Target, a DUF4373 domain-containing protein from Phocaeicola: MNTKSSKIHHKSYDVSTSQFSEIKVRKLTRLCGFSGYSIYRYLVNETFCKGAFLLLWNKKTAQDVAAYWNATPDEITKIVNGCIQVGLFNDELYQNHGVLTSADIQQDYIRCFGMAAIPKEFELLSS

Starting minibinder, 64 residues: NLLDALRNEEYLGTFVRIQIDNGLIRTEEEQEELRRIIKKARKKGKSSQQILLAILAFVAEINA

The two are predicted to dock like this:
């Protein structure tokens, strides 16, 4: 059997046991309902499965995510906007470059993949 | 080779190495095409930011 793999399947990353107590996650849940964090966690996982520390976000990406979750692209877009609104994704990088990322995502990426530095134009980690 | 071409941009070289080590850039043809993309971008004076986005777009395309 010849299966084309477009994603990294052998990596894992840690998720805090306090994740649902975090203010941003609580705000997302109030804003978007119970599905909000599921989509957020899926997007973070997809980012790492593609070997990246940020996710290019556009209509095609929204359609692909909607197809996986059996949802509409509009529903997915609303949730992503909610993630940005509560600060789970950085708003400036989204507006300026059409990318989804955060300091937490970049920190987890460094731990998981061993990258020495993030390009300064995208870096959200304070020294 | 591809990693040598990125030597002066440490984070870009590390990023590309991660893609290769994890199987997202697989063949010599894919590596050679990415090298050409980076070379062209540098001749046009593209920033490291623009080159990173081009690398991301290429990796997404070949793994679509």
């Amino acid at each position: 059997m010849n299966t084309k793999s477009s994603k990294i399947h052998h990596k894992s990353y840690d998720v805090s046991t306090s994740q649902f107590s975090e203010i941003k996650v609580r705000k997302l849940t109030r804003l978007c309902g119970f599905s909000g964090y599921s989509i957020y966690r899926y997007l973070v996982n997809e980012t790492f499965c593609k070997g990246a520390f940020l996710l290019l976000w556009n209509k095609k990406t929204a359609q692909d995510v909607a197809a996986y979750w059996n949802a509409t692209p509009d529903e997915i877009t609303k949730i992503v906007n909610g993630c940005i609104q509560v600060g789970l994704f950085n708003d400036e990088l989204y507006q300026n470059h059409g990318v989804l990322t955060s300091a937490d995502i970049q920190q987890d990426y460094i731990r998981c993949f061993g990258m020495a530095a993030i390009p300064k134009e995208f870096e959200l980690l304070s020294s | 080779n591809l990693l040598d071409a990125l030597r002066n941009e440490e984070y870009l070289g590390t990023f590309v190495r991660i893609q290769i080590d994890n199987g997202l850039i697989r063949t010599e043809e894919e590596q050679e095409e990415l090298r050409r993309i980076i070379k062209k971008a540098r001749k046009k004076g593209k920033s490291s930011q623009q080159i990173l986005l081009a690398i991301l777009a290429f990796v997404a395309e070949i793994n679509a």

The site on the target comprised loop residues around S5–K11, G51–L56 and M115–F122, plus nearby helical residues such as K50, K60, Y109 and F113. Every structure and binding effect here was computed, not measured.

## Candidate 1: Y11E, N22E, Q49A

These edits together improved predicted binding. The start had no reliable pose, but now two binder helices engaged. On helix 2, E11 lay against target A117, I118 and P119, while E22 paired with target K11 and touched F113. On helix 4, A49 met target E121 and F122. No edit could be credited alone, and all three were carried into the parent, the best design so far.

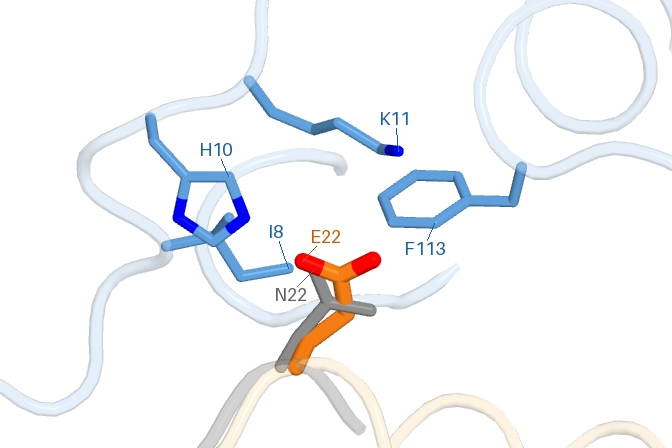
N22E near target I8, H10, K11 and F113, with the old side chain gray, the new one orange and target residues blue. Here and below, any dashes link polar atoms that lie close in one sampled model; only those that persist from model to model count as bonds in the text.

## Candidate 2: I18E, L53Q, N63L

Predicted affinity for this trio was badly compromised, and no dependable pose remained. Binder I18 had covered target F113 and A116, L53 had rested on target F122, and N63 had only grazed target S6. Putting polar groups into two greasy contacts was a plausible cause.

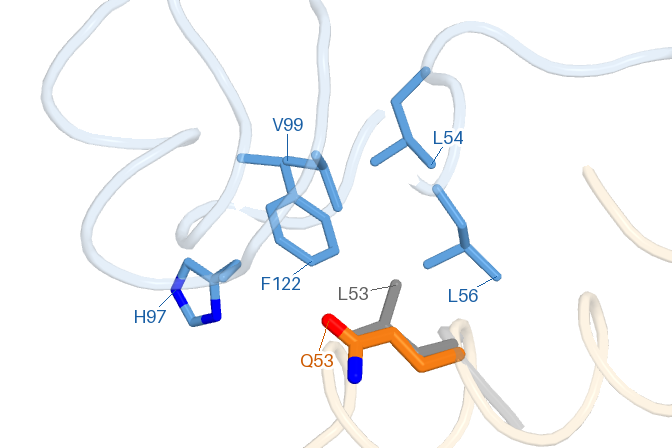
L53Q laid onto the parent's pose, with target L54, L56, H97, V99 and F122.

## Candidate 3: T14S

T14S on the binder sent predicted binding sharply up. On helix 2, threonine had leaned on target A116, whereas serine hydrogen-bonded to its backbone. Losing the methyl may have let the hydroxyl approach. Contact with target L54 also passed from binder L56 to L53. This became the parent.

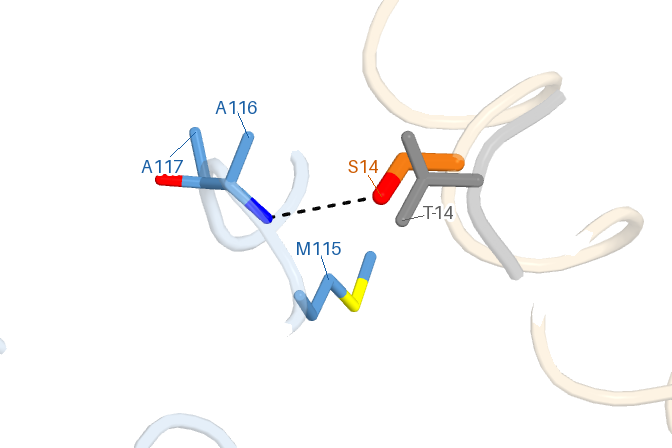
T14S beside target M115, A116 and A117.

## Candidate 4: L56I

The binder bearing L56I was predicted to stick far worse than the parent. This helix 4 residue traded contact with target L56 for A52 and L54. Binder Q19 gained packing against target G51, while I18 lost target Y109. These shifts did not clearly explain so large a drop.

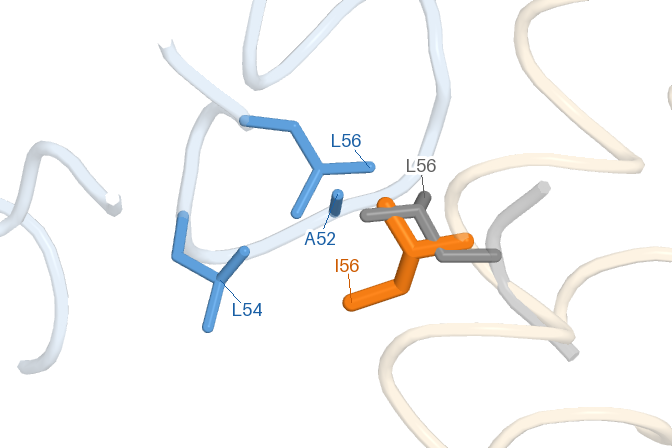
L56I with target A52, L54 and L56.

## Candidate 5: Q19T, S48R, L53I

This combination weakened predicted binding. Binder R48 formed a salt bridge with target E121, which serine had only brushed, and I53 kept target F122 while swapping L54 for L56 and H97. The shorter T19, however, lost glutamine's hydrogen bond to the target G51 backbone. The new charge pair evidently did not offset the other changes.

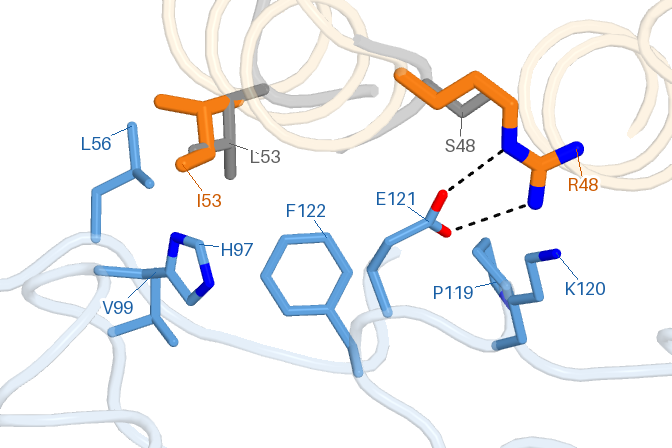
L53I and S48R with target L56, H97, E121 and F122.

## Candidate 6: A60E

Predicted affinity for A60E was essentially unaltered. Alanine, late in helix 4, had no steady partner, while glutamate lay along target K50 and formed a salt bridge. Meanwhile binder F15 lost target F53. Exposed charge pairs often gain little because water already stabilizes both partners. The edit was not kept.

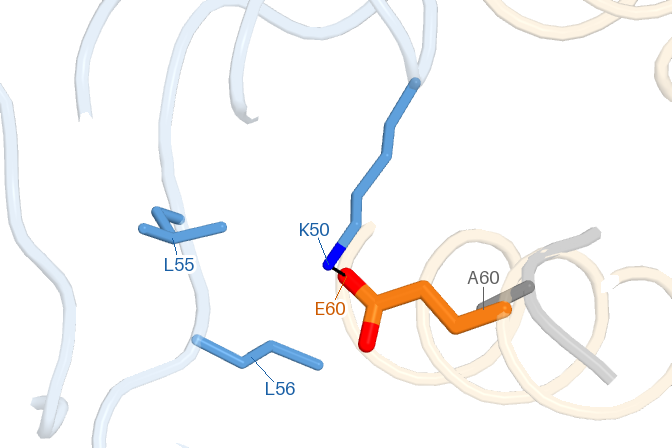
A60E near target K50, L55 and L56.

## Candidate 7: E22D, L52V, L56W

These edits on the binder drove predicted binding far down, leaving no trustworthy pose. E22 had reached target K11 and F113, L52 had nestled among target F53, P119 and F122, and L56 had met the target's own L56. Shortening the first two could have opened gaps, and tryptophan could have crowded the third.

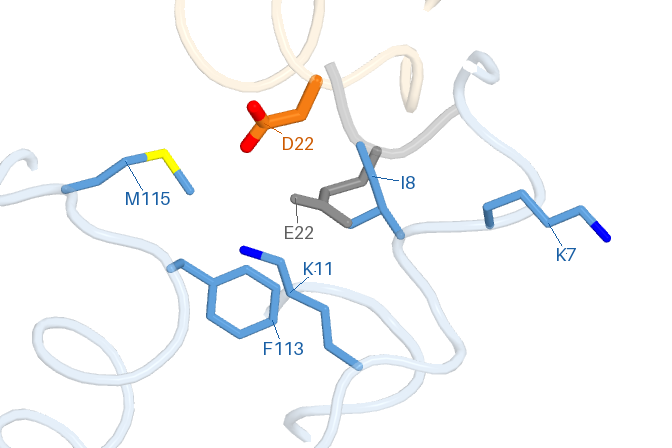
E22D with target K7, I8, K11, F113 and M115.

## Candidate 8: L53V

The binder bearing L53V was expected to hold on much less well than the parent. Valine kept target F122 but exchanged L54 for L56. Binder L56 picked up target L54, and F15 lost target F53. Leucine's length and shape apparently suited this hydrophobic patch better.

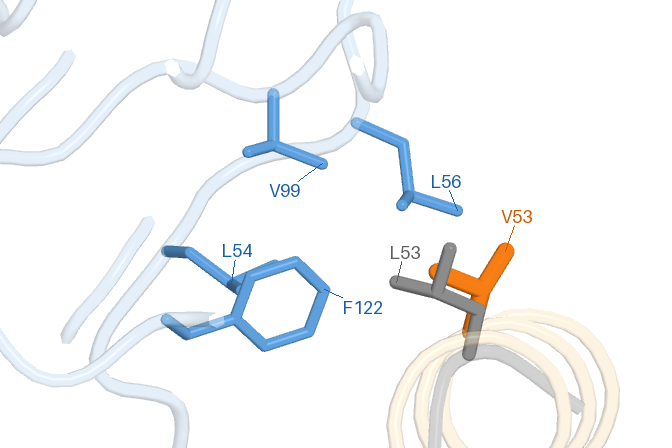
L53V with target L54, L56, V99 and F122.

## Candidate 9: E11I, S14Y, I18M

These helix 2 edits greatly weakened predicted binding. Binder I11 kept glutamate's neighbors, but Y14 gave up the hydrogen bond to target A116 and lay on M115. M18 kept target Y109 and F113, trading M115 for G51. Binder E22 left target F113, and R26 came close to the like-charged target K4. Tyrosine's bulk may have displaced the helix, though it was not tested alone.

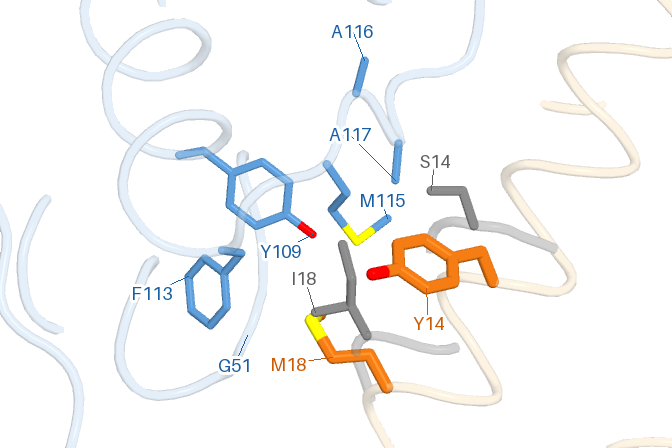
I18M and S14Y with target G51, Y109, F113, M115 and A116.

## Candidate 10: F15I, Q19G, E22Q

Predicted affinity for this set was severely compromised, with no convincing pose. It removed three features of helix 2: the ring against target A52, F53 and M115, the hydrogen bond to target G51, and the charge facing target K11. Glycine may also have loosened the helix.

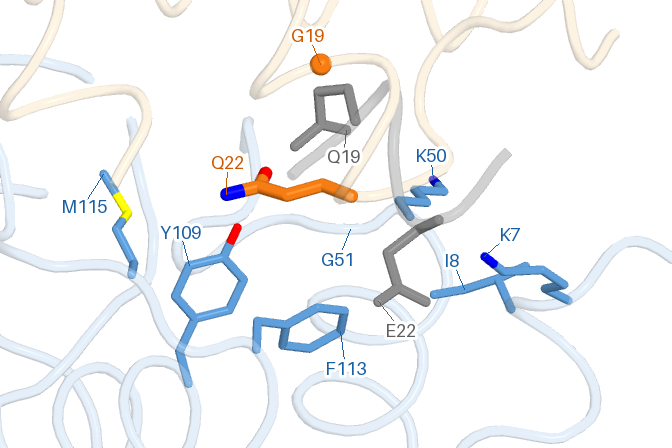
E22Q and Q19G laid onto the parent's pose, with target I8, K50, G51, Y109 and F113.

## Candidate 11: Q19Y

Q19Y on the binder took predicted binding down. Tyrosine stacked against target G51 and moved the backbone hydrogen bond from G51 to K50. Binder F15 gained target Y109 and E22 gained I8 and H10, but E22 lost F113 and L53 lost L54. Glutamine seemed the better length for this loop.

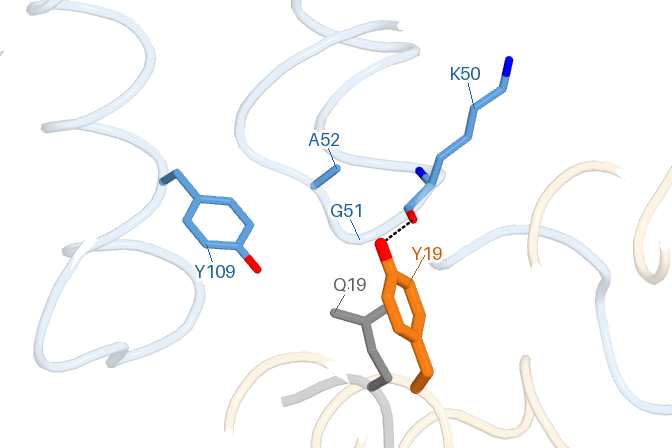
Q19Y with target K50, G51, A52 and Y109.

## Candidate 12: L56I, A60E, A64E

The binder bearing these edits was predicted to stick far better than the parent. I56 kept target L56 and added A52 and L54. Where two alanines had lacked steady partners, E60 paired with target K50 and the C-terminal E64 with target K60.

Alone, L56I had been strongly unfavorable and A60E neutral, so the gain depended on A64E or on the combination. Perhaps the two salt bridges held the helix end where isoleucine could fit. All three entered the new parent.

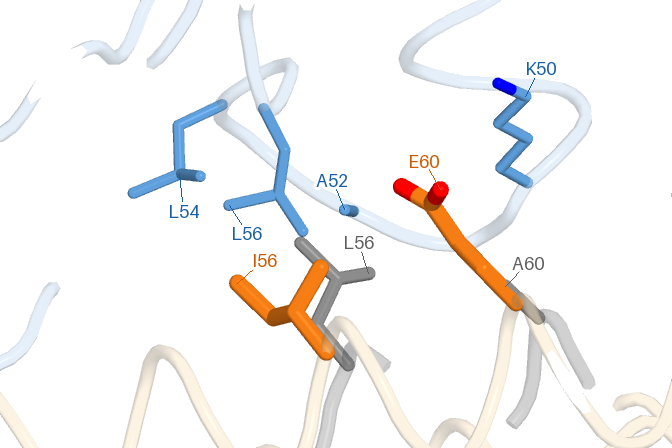
L56I and A60E with target K50, A52, L54 and L56.

## Candidate 13: F15W

F15W weakened predicted binding substantially. Tryptophan retained phenylalanine's packing on target A52, F53 and M115 and added hydrogen bonds to Y109 and the G51 backbone. The contacts did not explain the loss, though the larger ring may have strained the fit.

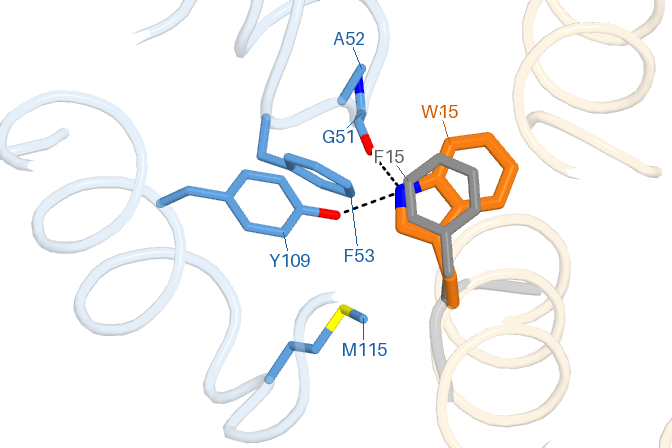
F15W with target G51, A52, F53, Y109 and M115.

## Candidate 14: I56L, E60S, E64A

Predicted affinity for these edits was heavily compromised. Both salt bridges, to target K50 and K60, disappeared, and binder residue 56 lost target A52. Farther away, binder F15 lost target F53 and L52 lost F122, despite new contacts from E10, I18 and L24. Largely undoing candidate 12 supported the value of that group without separating its members.

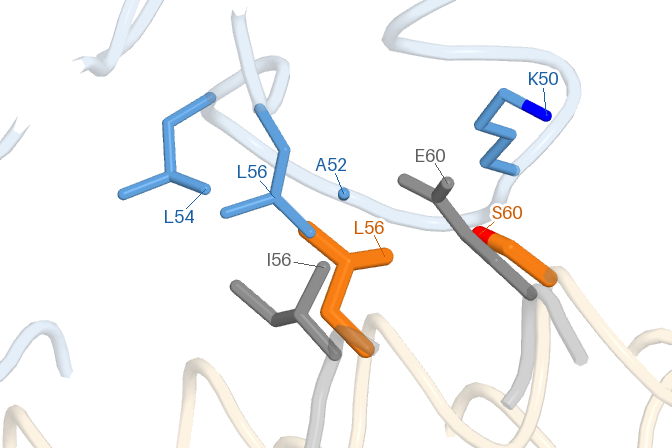
I56L and E60S with target K50, A52, L54 and L56.

## Candidate 15: F15A, S48E, E64D

These edits on the binder lowered predicted binding. A15 gave up the ring's packing and only skimmed target Y109. E48 lost serine's hydrogen bond to target E121, now a like charge, and touched P119. D64 preserved the bridge to target K60. Binder Q19 lost its hydrogen bond, but new contacts from E10 and S14 to target A117 may have cushioned the damage.

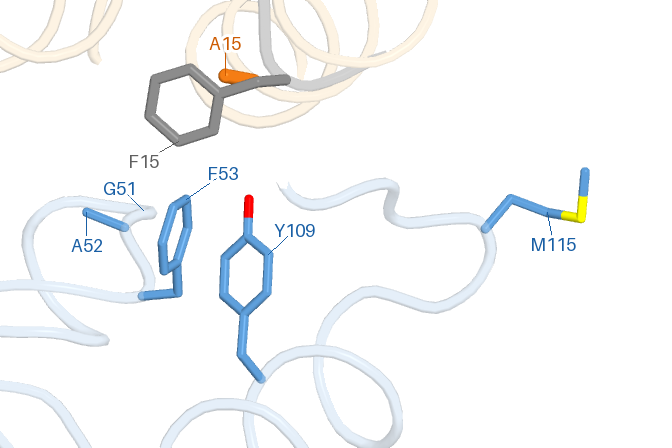
F15A with target G51, A52, F53, Y109 and M115.

## Candidate 16: F15R, L53E, E60L

The binder bearing this trio was predicted to stick far worse than the parent and had no credible pose. Charges replaced binder F15, which had faced target A52, F53 and M115, and L53, which had faced target L54, H97 and F122. Leucine at 60 could not form a salt bridge with target K50. Burying charges in hydrophobic patches was a likely problem.

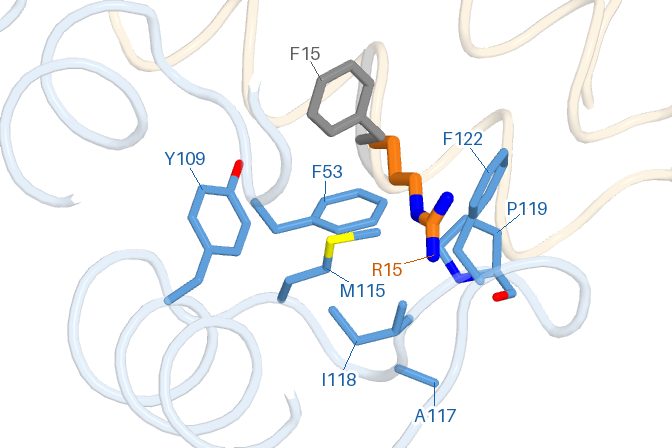
F15R laid onto the parent's pose, with target F53, Y109, M115, P119 and F122.

## What the predictions favored

Candidate 12 was the best overall, with a confidently modelled interface and far better predicted binding than the start. It carried Y11E, T14S, N22E, Q49A, L56I, A60E and A64E.

Final sequence: NLLDALRNEEELGSFVRIQIDEGLIRTEEEQEELRRIIKKARKKGKSSAQILLAIIAFVEEINE

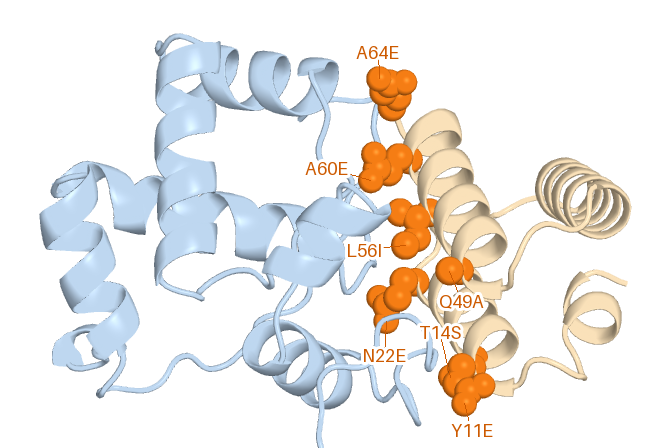
The final complex, with the target pale blue, the binder pale orange and side chains that differ from the start as orange spheres.

The predictions favored a closely fitted hydrophobic center. On helix 2, binder F15 and I18 covered target F53, Y109, F113 and M115. On helix 4, A49, L52, L53 and I56 covered the target's A52–L56 loop, P119 and F122.

Around that center, they favored acids at binder positions 22, 60 and 64, facing target K11, K50 and K60, and glutamine at 19 for the target G51 backbone. Serine beat threonine at 14, although its hydrogen bond was not evident in the final model.

They disfavored tryptophan at 15, tyrosine at 19, valine at 53, isoleucine at 56 without its acidic neighbors, and combinations that put polar or charged groups into the center. An extra hydrogen bond or salt bridge did not by itself ensure a predicted gain.